Target, a fibronectin type-III domain-containing protein from Laurasiatheria: SYRKFQDRCVATAATACDFSELSKYGDHTLRVRAELGDEHSDWVNITFCPIDDTAIGPPGVQVEALANSLHILFLAPRIENEHETWTMKNIYSSWLYHMQYWKNGSDTKYPVTCQYDFEVLRNLEPWTTYCVQVQGFLPDRNKTGQWSEPVCEGTVGDASHPRWLSVSAL

Starting binder, a nanobody: EVQLVESGGGLVQTGGSLRLSCTASGSISNLKFMGWYRQVPGTQYELVAGIIGEDIIYYEDSVKGRFTISRDNAKNTLYLQMNSLKPEDTGMYYCAGARLGRRKFSWGQGTQVTVSS

Computed backbone of the complex, before any changes:
């Protein structure tokens, strides 16, 4: 695609230029040259990737437990900039989730890599509490985010009815 | 909490079609997930089809090519078009949705689909 440069520090005698207002998400290409009267050097391009130094927050996690399964919705961390609310997934198309889950009280954690914002954990034991934690992952940069707080939900019995059918009795 | 009401179930012969509707009590544009689940008698509940966000669609392998999920945000309605129905599609079909800021999914009461041979 076509790229267009915006001028910043034009015709300056200063040896520094402030780019601190650029978004800390996404890659930026800057260019600079020396000028003396009507003469100038060739452009030098510099690409920097602020994400390498930026902490990635935890994803949101929402869990619905059925008899032998957990149905899990993920929410990529939001990126607020002025009046627009985007998530990390909107900016980085390679975004994945690393999830781990375990039976409450067990030392054994099972890792799962998830591409989409929704995952189904199948073949789980009924009447059993499972816990889930999730972090973002950018594989092209080998960068992980902060883990979410664990969310723990108990599977139900061999169900002739979903949990919500019993809510009306309460 | 969003309330969900299913309709469109019934009795149909093998090879027939049904269209299920799920109408929400409020806007569905804020639901990060909406989907159809079913329970065949004596089995576990399974996700049949789902819409995640605006454009990610999931289908269970056994229904791919026969079922189509869609939604109409203006009518606050989720649909499941079921074609080429088989007796093994018989079951109670439930609509589910997940809204941000809630711990649990919202579920409808279900609508019965019966496919005769």
């Amino acid at each position: 695609s076509y790229r267009k440069f915006q001028d910043r520090c034009v015709a300056t005698a200063a040896t520094a230029c402030d780019f601190s207002e650029l978004s800390k998400y996404g890659d930026h290409t800057l260019r600079v040259r020396a000028e003396l009267g009507d003469e100038h050097s060739d452009w030098v391009n510099i690409t920097f990737c602020p994400i390498d130094d930026t902490a990635i927050g935890p994803p949101g996690v929402q869990v619905e437990a059925l008899a032998n399964s957990l149905h899990i919705l993920f929410l990529a961390p939001r990126i607020e900039n002025e009046h627009e609310t985007w998530t990390m997934k909107n900016i980085y198309s390679s975004w994945l989730y690393h999830m781990q889950y375990w039976k409450n009280g067990s030392d054994t954690k099972y890792p799962v890599t998830c591409q989409y914002d929704f995952e189904v954990l199948r073949n789980l034991e009924p009447w059993t509490t499972y816990c889930v934690q999730v972090q973002g992952f950018l594989p092209d940069r080998n960068k992980t985010g902060q883990w979410s707080e664990p969310v723990c939900e108990g599977t139900v019995g061999d169900a002739s009815h979903p949990r919500w059918l019993s809510v009306s009795a309460l | 909490e969003v309330q969900l009401v299913e309709s469109g179930g019934g009795l149909v012969q093998t090879g027939g079609s049904l269209r299920l509707s799920c109408t929400a009590s409020g806007s569905i544009s804020n639901l990060k997930f909406m989907g159809w689940y079913r329970q065949v008698p004596g089995t576990q509940y399974e996700l049949v089809a789902g819409i995640i966000g605006e454009d990610i669609i999931y289908y269970e392998d056994s229904v791919k090519g026969r079922f189509t999920i869609s939604r109409d945000n203006a009518k606050n309605t989720l649909y499941l078009q079921m074609n080429s129905l088989k007796p093994e599609d018989t079951g109670m079909y439930y609509c589910a949705g997940a809204r941000l800021g809630r711990r649990k999914f919202s579920w409808g009461q279900g609508t019965q689909v019966t496919v005769s041979s």

The site spans target strands (G60–E64, H71–L75, F118, V120), adjoining loops and a helix at R163–L165. Numbering is sequential along each chain, and mutations are always in the binder. All structures and binding effects are computed, not measured, and may be mistaken. Each mutant is compared with its parent, the best design so far.

## Mutant 1

K32 in CDR1 touches target L73, while K104 in CDR3 bonds to target Q62 and E153 near R163. What follows from K to N at position 32 with K to R at position 104?

Prediction: The pair outperforms in silico and becomes the parent. N32 keeps its contact, R104 moves its salt bridge to target E64, and binder L100 gains target G60–Q62. Better loop seating may explain this, but neither mutation can be credited alone.

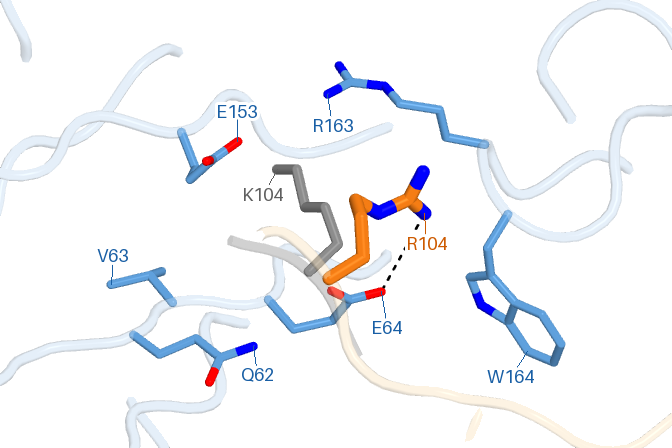
K (gray) to R (orange) at position 104, with target Q62, E64, E153 and R163 (blue). Only one of the repeated predictions is pictured each time, with dashes for its possible hydrogen bonds; the text counts only contacts that most of the models share.

## Mutant 2

R104 pairs with target E64, and its backbone bonds to target Q62. How does R to N at position 104 fare?

Prediction: It is a far poorer predicted binder, with no reliable pose. A long, positive side chain may matter here.

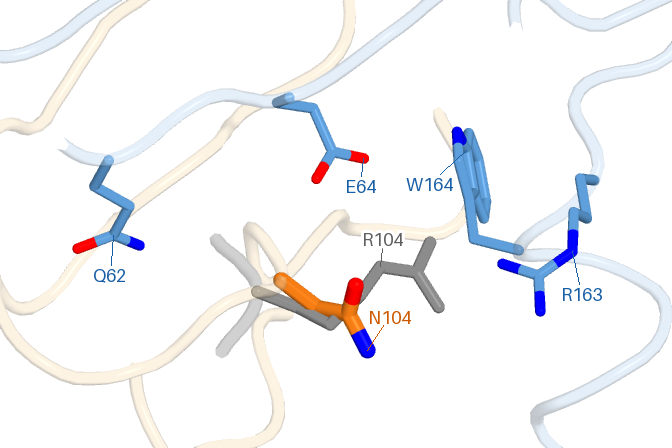
R to N at position 104, near target Q62 and E64.

## Mutant 3

L100 lies against target G60–Q62, L73 and L75. What does L to R at position 100 do?

Prediction: Predicted binding is essentially unchanged, so the parent stays. R100 retains only target L75 and nears the like-charged target R78. New contacts from binder N32, F33 and R99 may compensate.

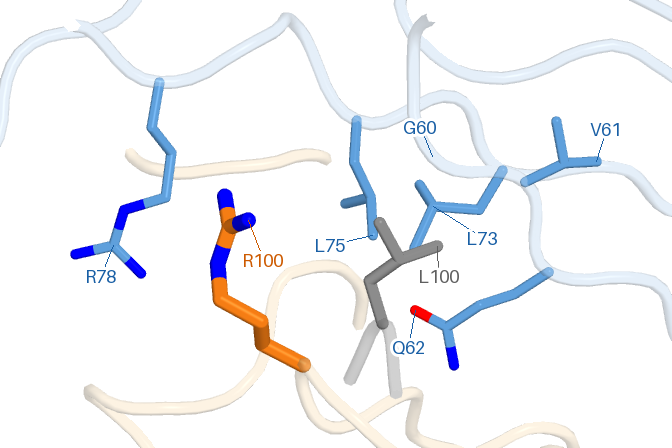
L to R at position 100, near target L75 and R78.

## Mutant 4

A98 grazes target Q62 and L73, and the R102 backbone bonds to that Q62. What about A to P at position 98 with R to Q at position 102?

Prediction: This mutant underperforms in silico. P98 meets target L73, but Q102 loses the bond, and binder N32, I52 and I56 shed contacts. Rigid proline might shift the loop, though its effect is not isolated.

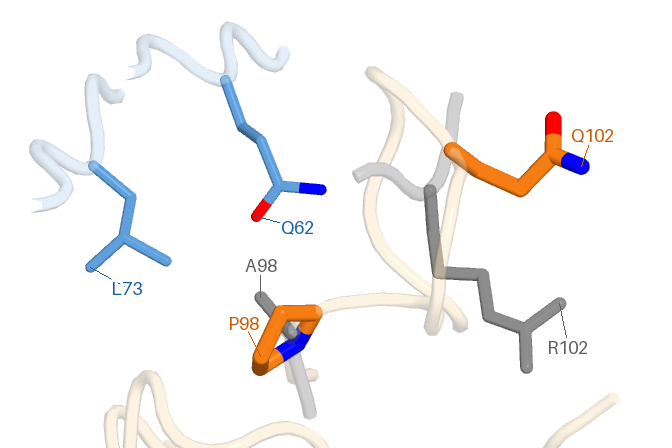
A to P at position 98 and R to Q at position 102, with target Q62 and L73.

## Mutant 5

A98 only brushes target Q62 and L73. What happens with A to F at position 98?

Prediction: It is predicted to destabilize the complex greatly, and no dependable pose emerges. There is probably too little room for a ring.

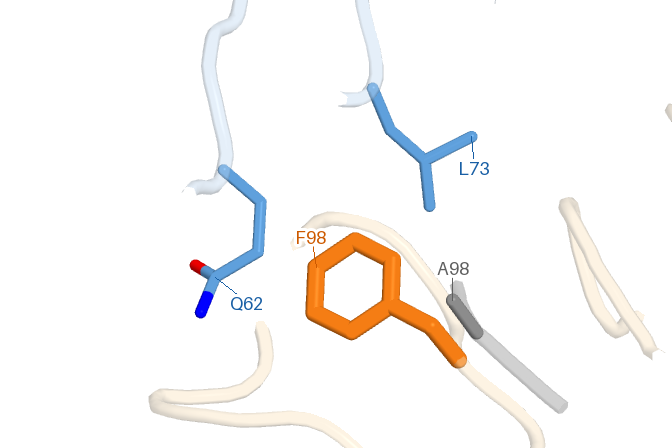
A to F at position 98, beside target Q62 and L73.

## Mutant 6

In CDR2, I52 touches target D117 and F118, and Y58 hydrogen-bonds to target R122. How do I to M at position 52 and Y to W at position 58 fare?

Prediction: Together they underperform badly in silico. The binder cannot be placed confidently, so contacts offer no explanation.

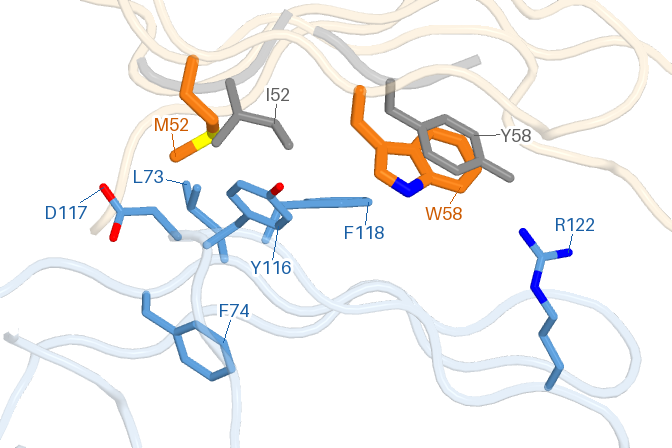
I to M at position 52 and Y to W at position 58, with target D117, F118 and R122.

## Mutant 7

L100 covers target G60–Q62, L73 and L75. What comes of L to Y at position 100?

Prediction: A far better predicted binder results and becomes the parent. Y100 keeps those contacts and hydrogen-bonds to the target V61 backbone, while a backbone bond to target Q62 passes from binder R104 to G101. Tyrosine likely suits this strand by combining flat packing with a polar tip.

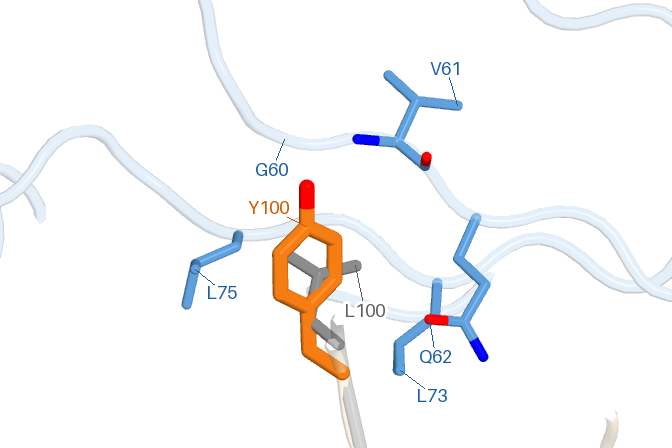
L to Y at position 100, against target G60–Q62 and L75.

## Mutant 8

Y100 rests on target G60–Q62, L73 and L75, and the R102 backbone bonds to target Q62. What follows from Y to N at position 100 with R to W at position 102?

Prediction: The pair is predicted to destabilize the complex. W102 preserves the backbone bond, but N100 reaches only target L75, suggesting that the ring is missed.

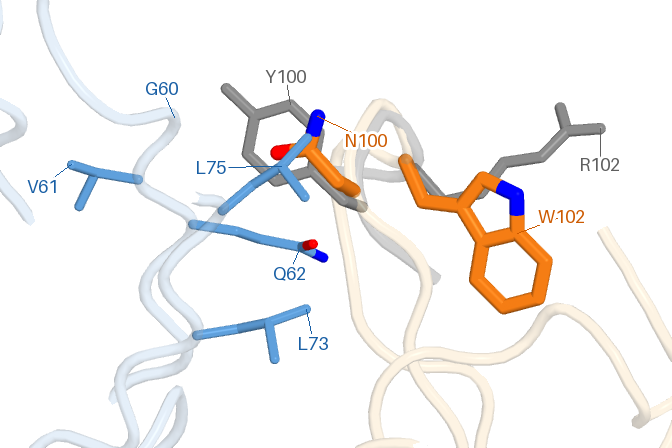
Y to N at position 100 and R to W at position 102, near target G60–Q62 and L75.

## Mutant 9

Y58 bonds to target R122, and the G101 backbone to target Q62. What about Y to K at position 58 with G to S at position 101?

Prediction: This mutant outperforms in silico and is the new parent. K58 has no lasting contact, and S101 keeps the backbone bond. Contacts do not explain the gain, though serine might stiffen the loop.

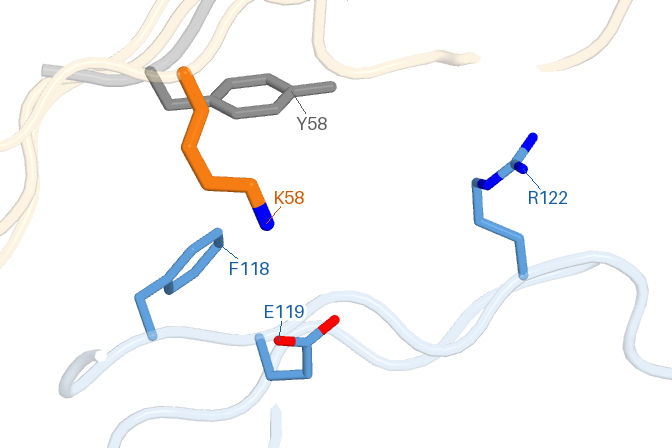
Y to K at position 58, near target E119 and R122.

## Mutant 10

R103 hardly reaches target Q62. What does R to W at position 103 do?

Prediction: It underperforms severely in silico. W103 finds no steady partner, and binder W107 loses its bond to target E64 as other framework contacts form. The harm may be indirect.

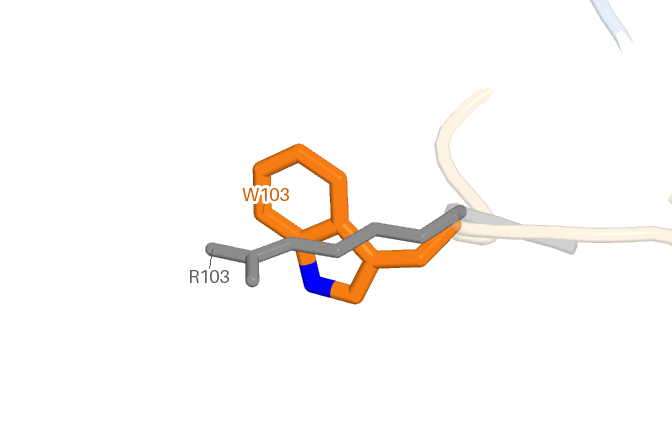
R to W at position 103, with no target residue close enough to show.

## Mutant 11

F33 and F105 both touch target F118, and F105 also meets target E64 and H71. How does F to L at both positions 33 and 105 fare?

Prediction: The result is a much poorer predicted binder without a trustworthy pose. One or both rings probably provide packing that leucine cannot.

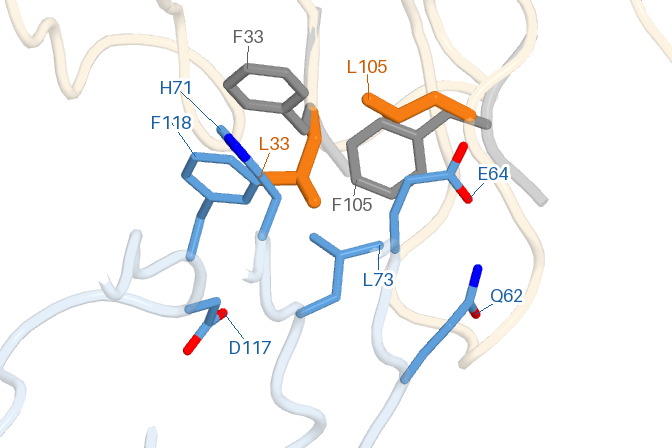
F to L at positions 33 and 105, laid onto the parent's pose, with target H71 and F118.

## Mutant 12

I56 touches target Y116, and Y100 covers target G60–Q62 and L75. What happens with I to F at position 56 and Y to P at position 100?

Prediction: They are predicted to destabilize the complex sharply. F56 keeps its contact, but P100 holds only target L75, and binder S101 loses its bond. Proline is the likelier cause.

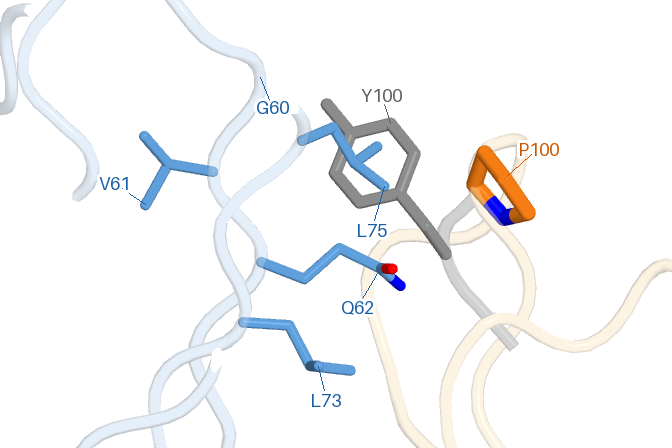
Y to P at position 100, near target G60–Q62 and L75.

## Mutant 13

Y100 and S101 hydrogen-bond to target V61 and Q62, respectively. What comes of Y to Q at position 100 with S to G at position 101?

Prediction: In silico, the pair underperforms by a wide margin. Q100 touches target L75 and bonds to target R78, while G101 lacks steady contact. The new bond apparently cannot replace the hold on the strand.

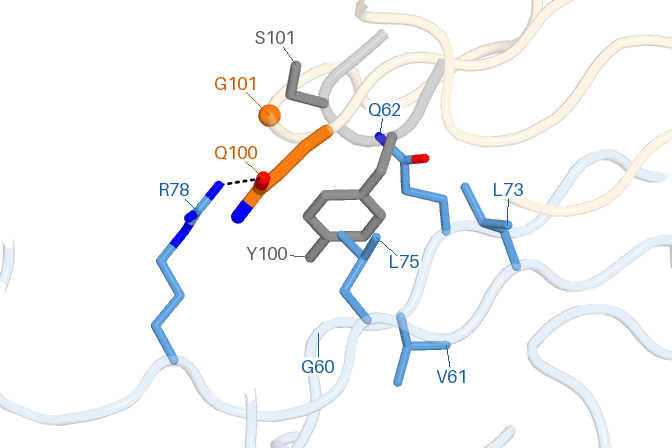
Y to Q at position 100 and S to G at position 101, with target V61, Q62 and R78.

## Mutant 14

F105 sits against target E64, H71 and F118. What does F to Y at position 105 do?

Prediction: One added hydroxyl makes a far poorer predicted binder. Y105 retains target E64 but loses H71 and F118, suggesting a snug site unsuited to a polar tip.

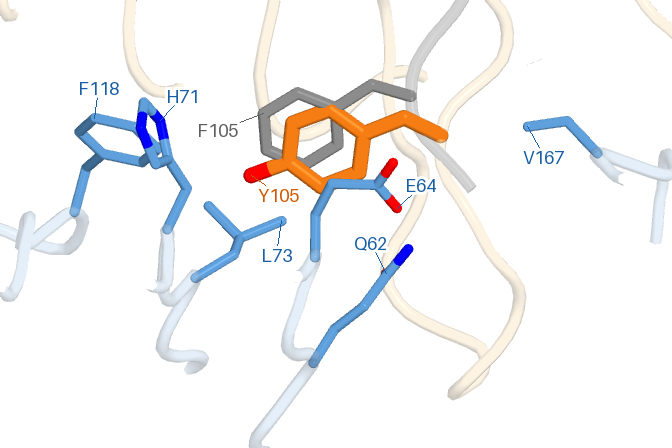
F to Y at position 105, among target E64, H71 and F118.

## Mutant 15

I52 spans target Y116–F118, and Y100 covers target G60–Q62 and L75. What about I to A at position 52 with Y to R at position 100?

Prediction: A large destabilization is predicted. A52 touches only target D117. R100 leaves the strand for target L75, A76 and the positively charged R78. Lost packing at both positions probably contributes.

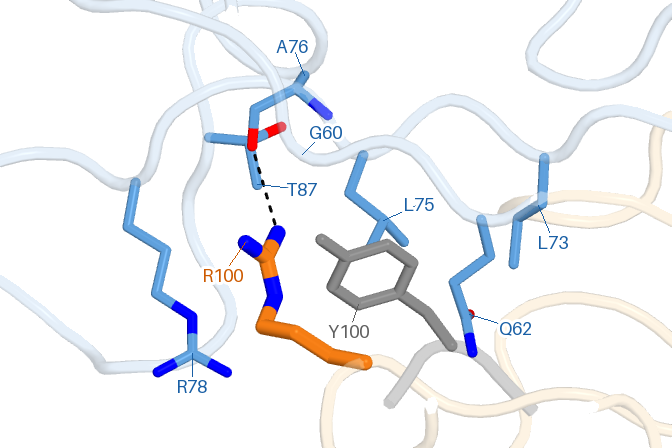
Y to R at position 100, near target L75, A76 and R78.

## Mutant 16

N32 touches target L73, and the R102 backbone bonds to target Q62. How do N to W at position 32 and R to T at position 102 fare?

Prediction: They underperform heavily in silico. W32 adds target F74 and L75, and T102 adds a bond to target Q62, yet binder Y100 loses target V61 and Q62. The bulky tryptophan may displace that tyrosine.

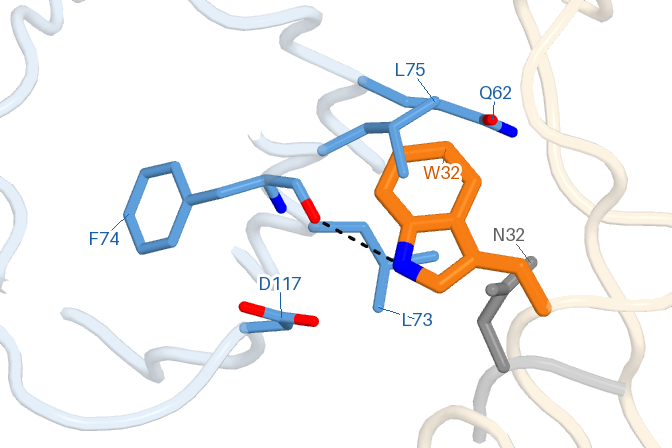
N to W at position 32, beside target L73–L75.

## Mutant 17

F33 meets target F118, as does F105, which also touches target E64 and H71. What follows from F to V at position 33 with F to L at position 105?

Prediction: This is a much poorer predicted binder, and its placement is uncertain. Smaller aliphatic side chains again seem unable to replace the aromatic pair.

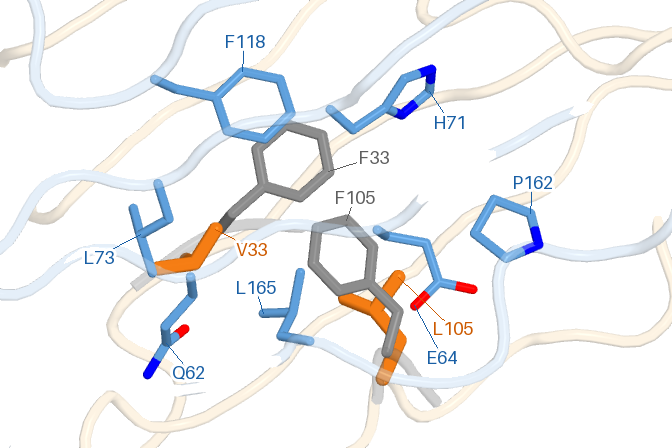
F to V at position 33 and F to L at position 105, with target H71 and F118.

## Mutant 18

F33 rests on target F118, and the R102 backbone bonds to target Q62. What happens with F to M at position 33 and R to A at position 102?

Prediction: The mutant underperforms in silico. Both contacts survive, leaving the cause unclear.

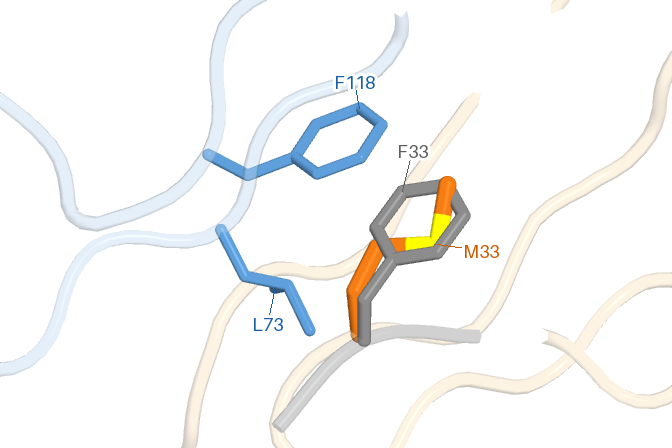
F to M at position 33, near target L73 and F118.

## What the target wants

Mutant 9 is the best design, a far better predicted binder than the start. It carries N32, K58, Y100, S101 and R104.

Final sequence: EVQLVESGGGLVQTGGSLRLSCTASGSISNLNFMGWYRQVPGTQYELVAGIIGEDIIKYEDSVKGRFTISRDNAKNTLYLQMNSLKPEDTGMYYCAGARYSRRRFSWGQGTQVTVSS

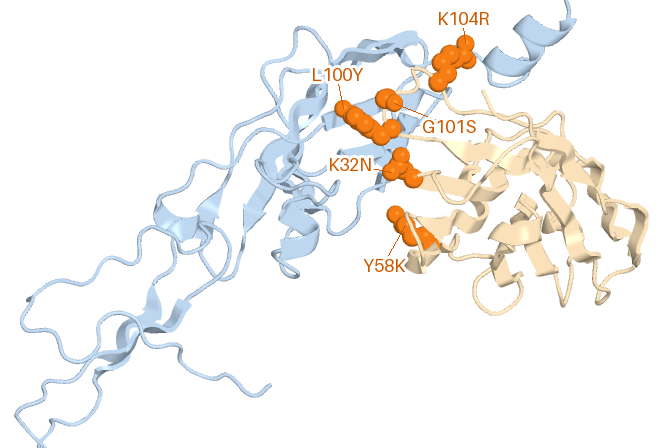
The final complex, target pale blue and binder pale orange, with mutated side chains as orange spheres.

The predictions favor tyrosine at binder position 100, packing along target G60–Q62 and bonding to its backbone, while the backbones of positions 101 and 102 engage target Q62. They favor phenylalanine at 105 against target H71 and F118, and a long, positive residue at 104, although its salt bridge is absent from the final model. Paired mutations suggest keeping binder F33 and I52 around target F118. Framework Y37, Y45, Y94 and W107 add aromatic contacts but are untested.

The predictions disfavor bulky rings at 98 and 103, a hydroxyl at 105, and extra contacts gained at the expense of binder Y100.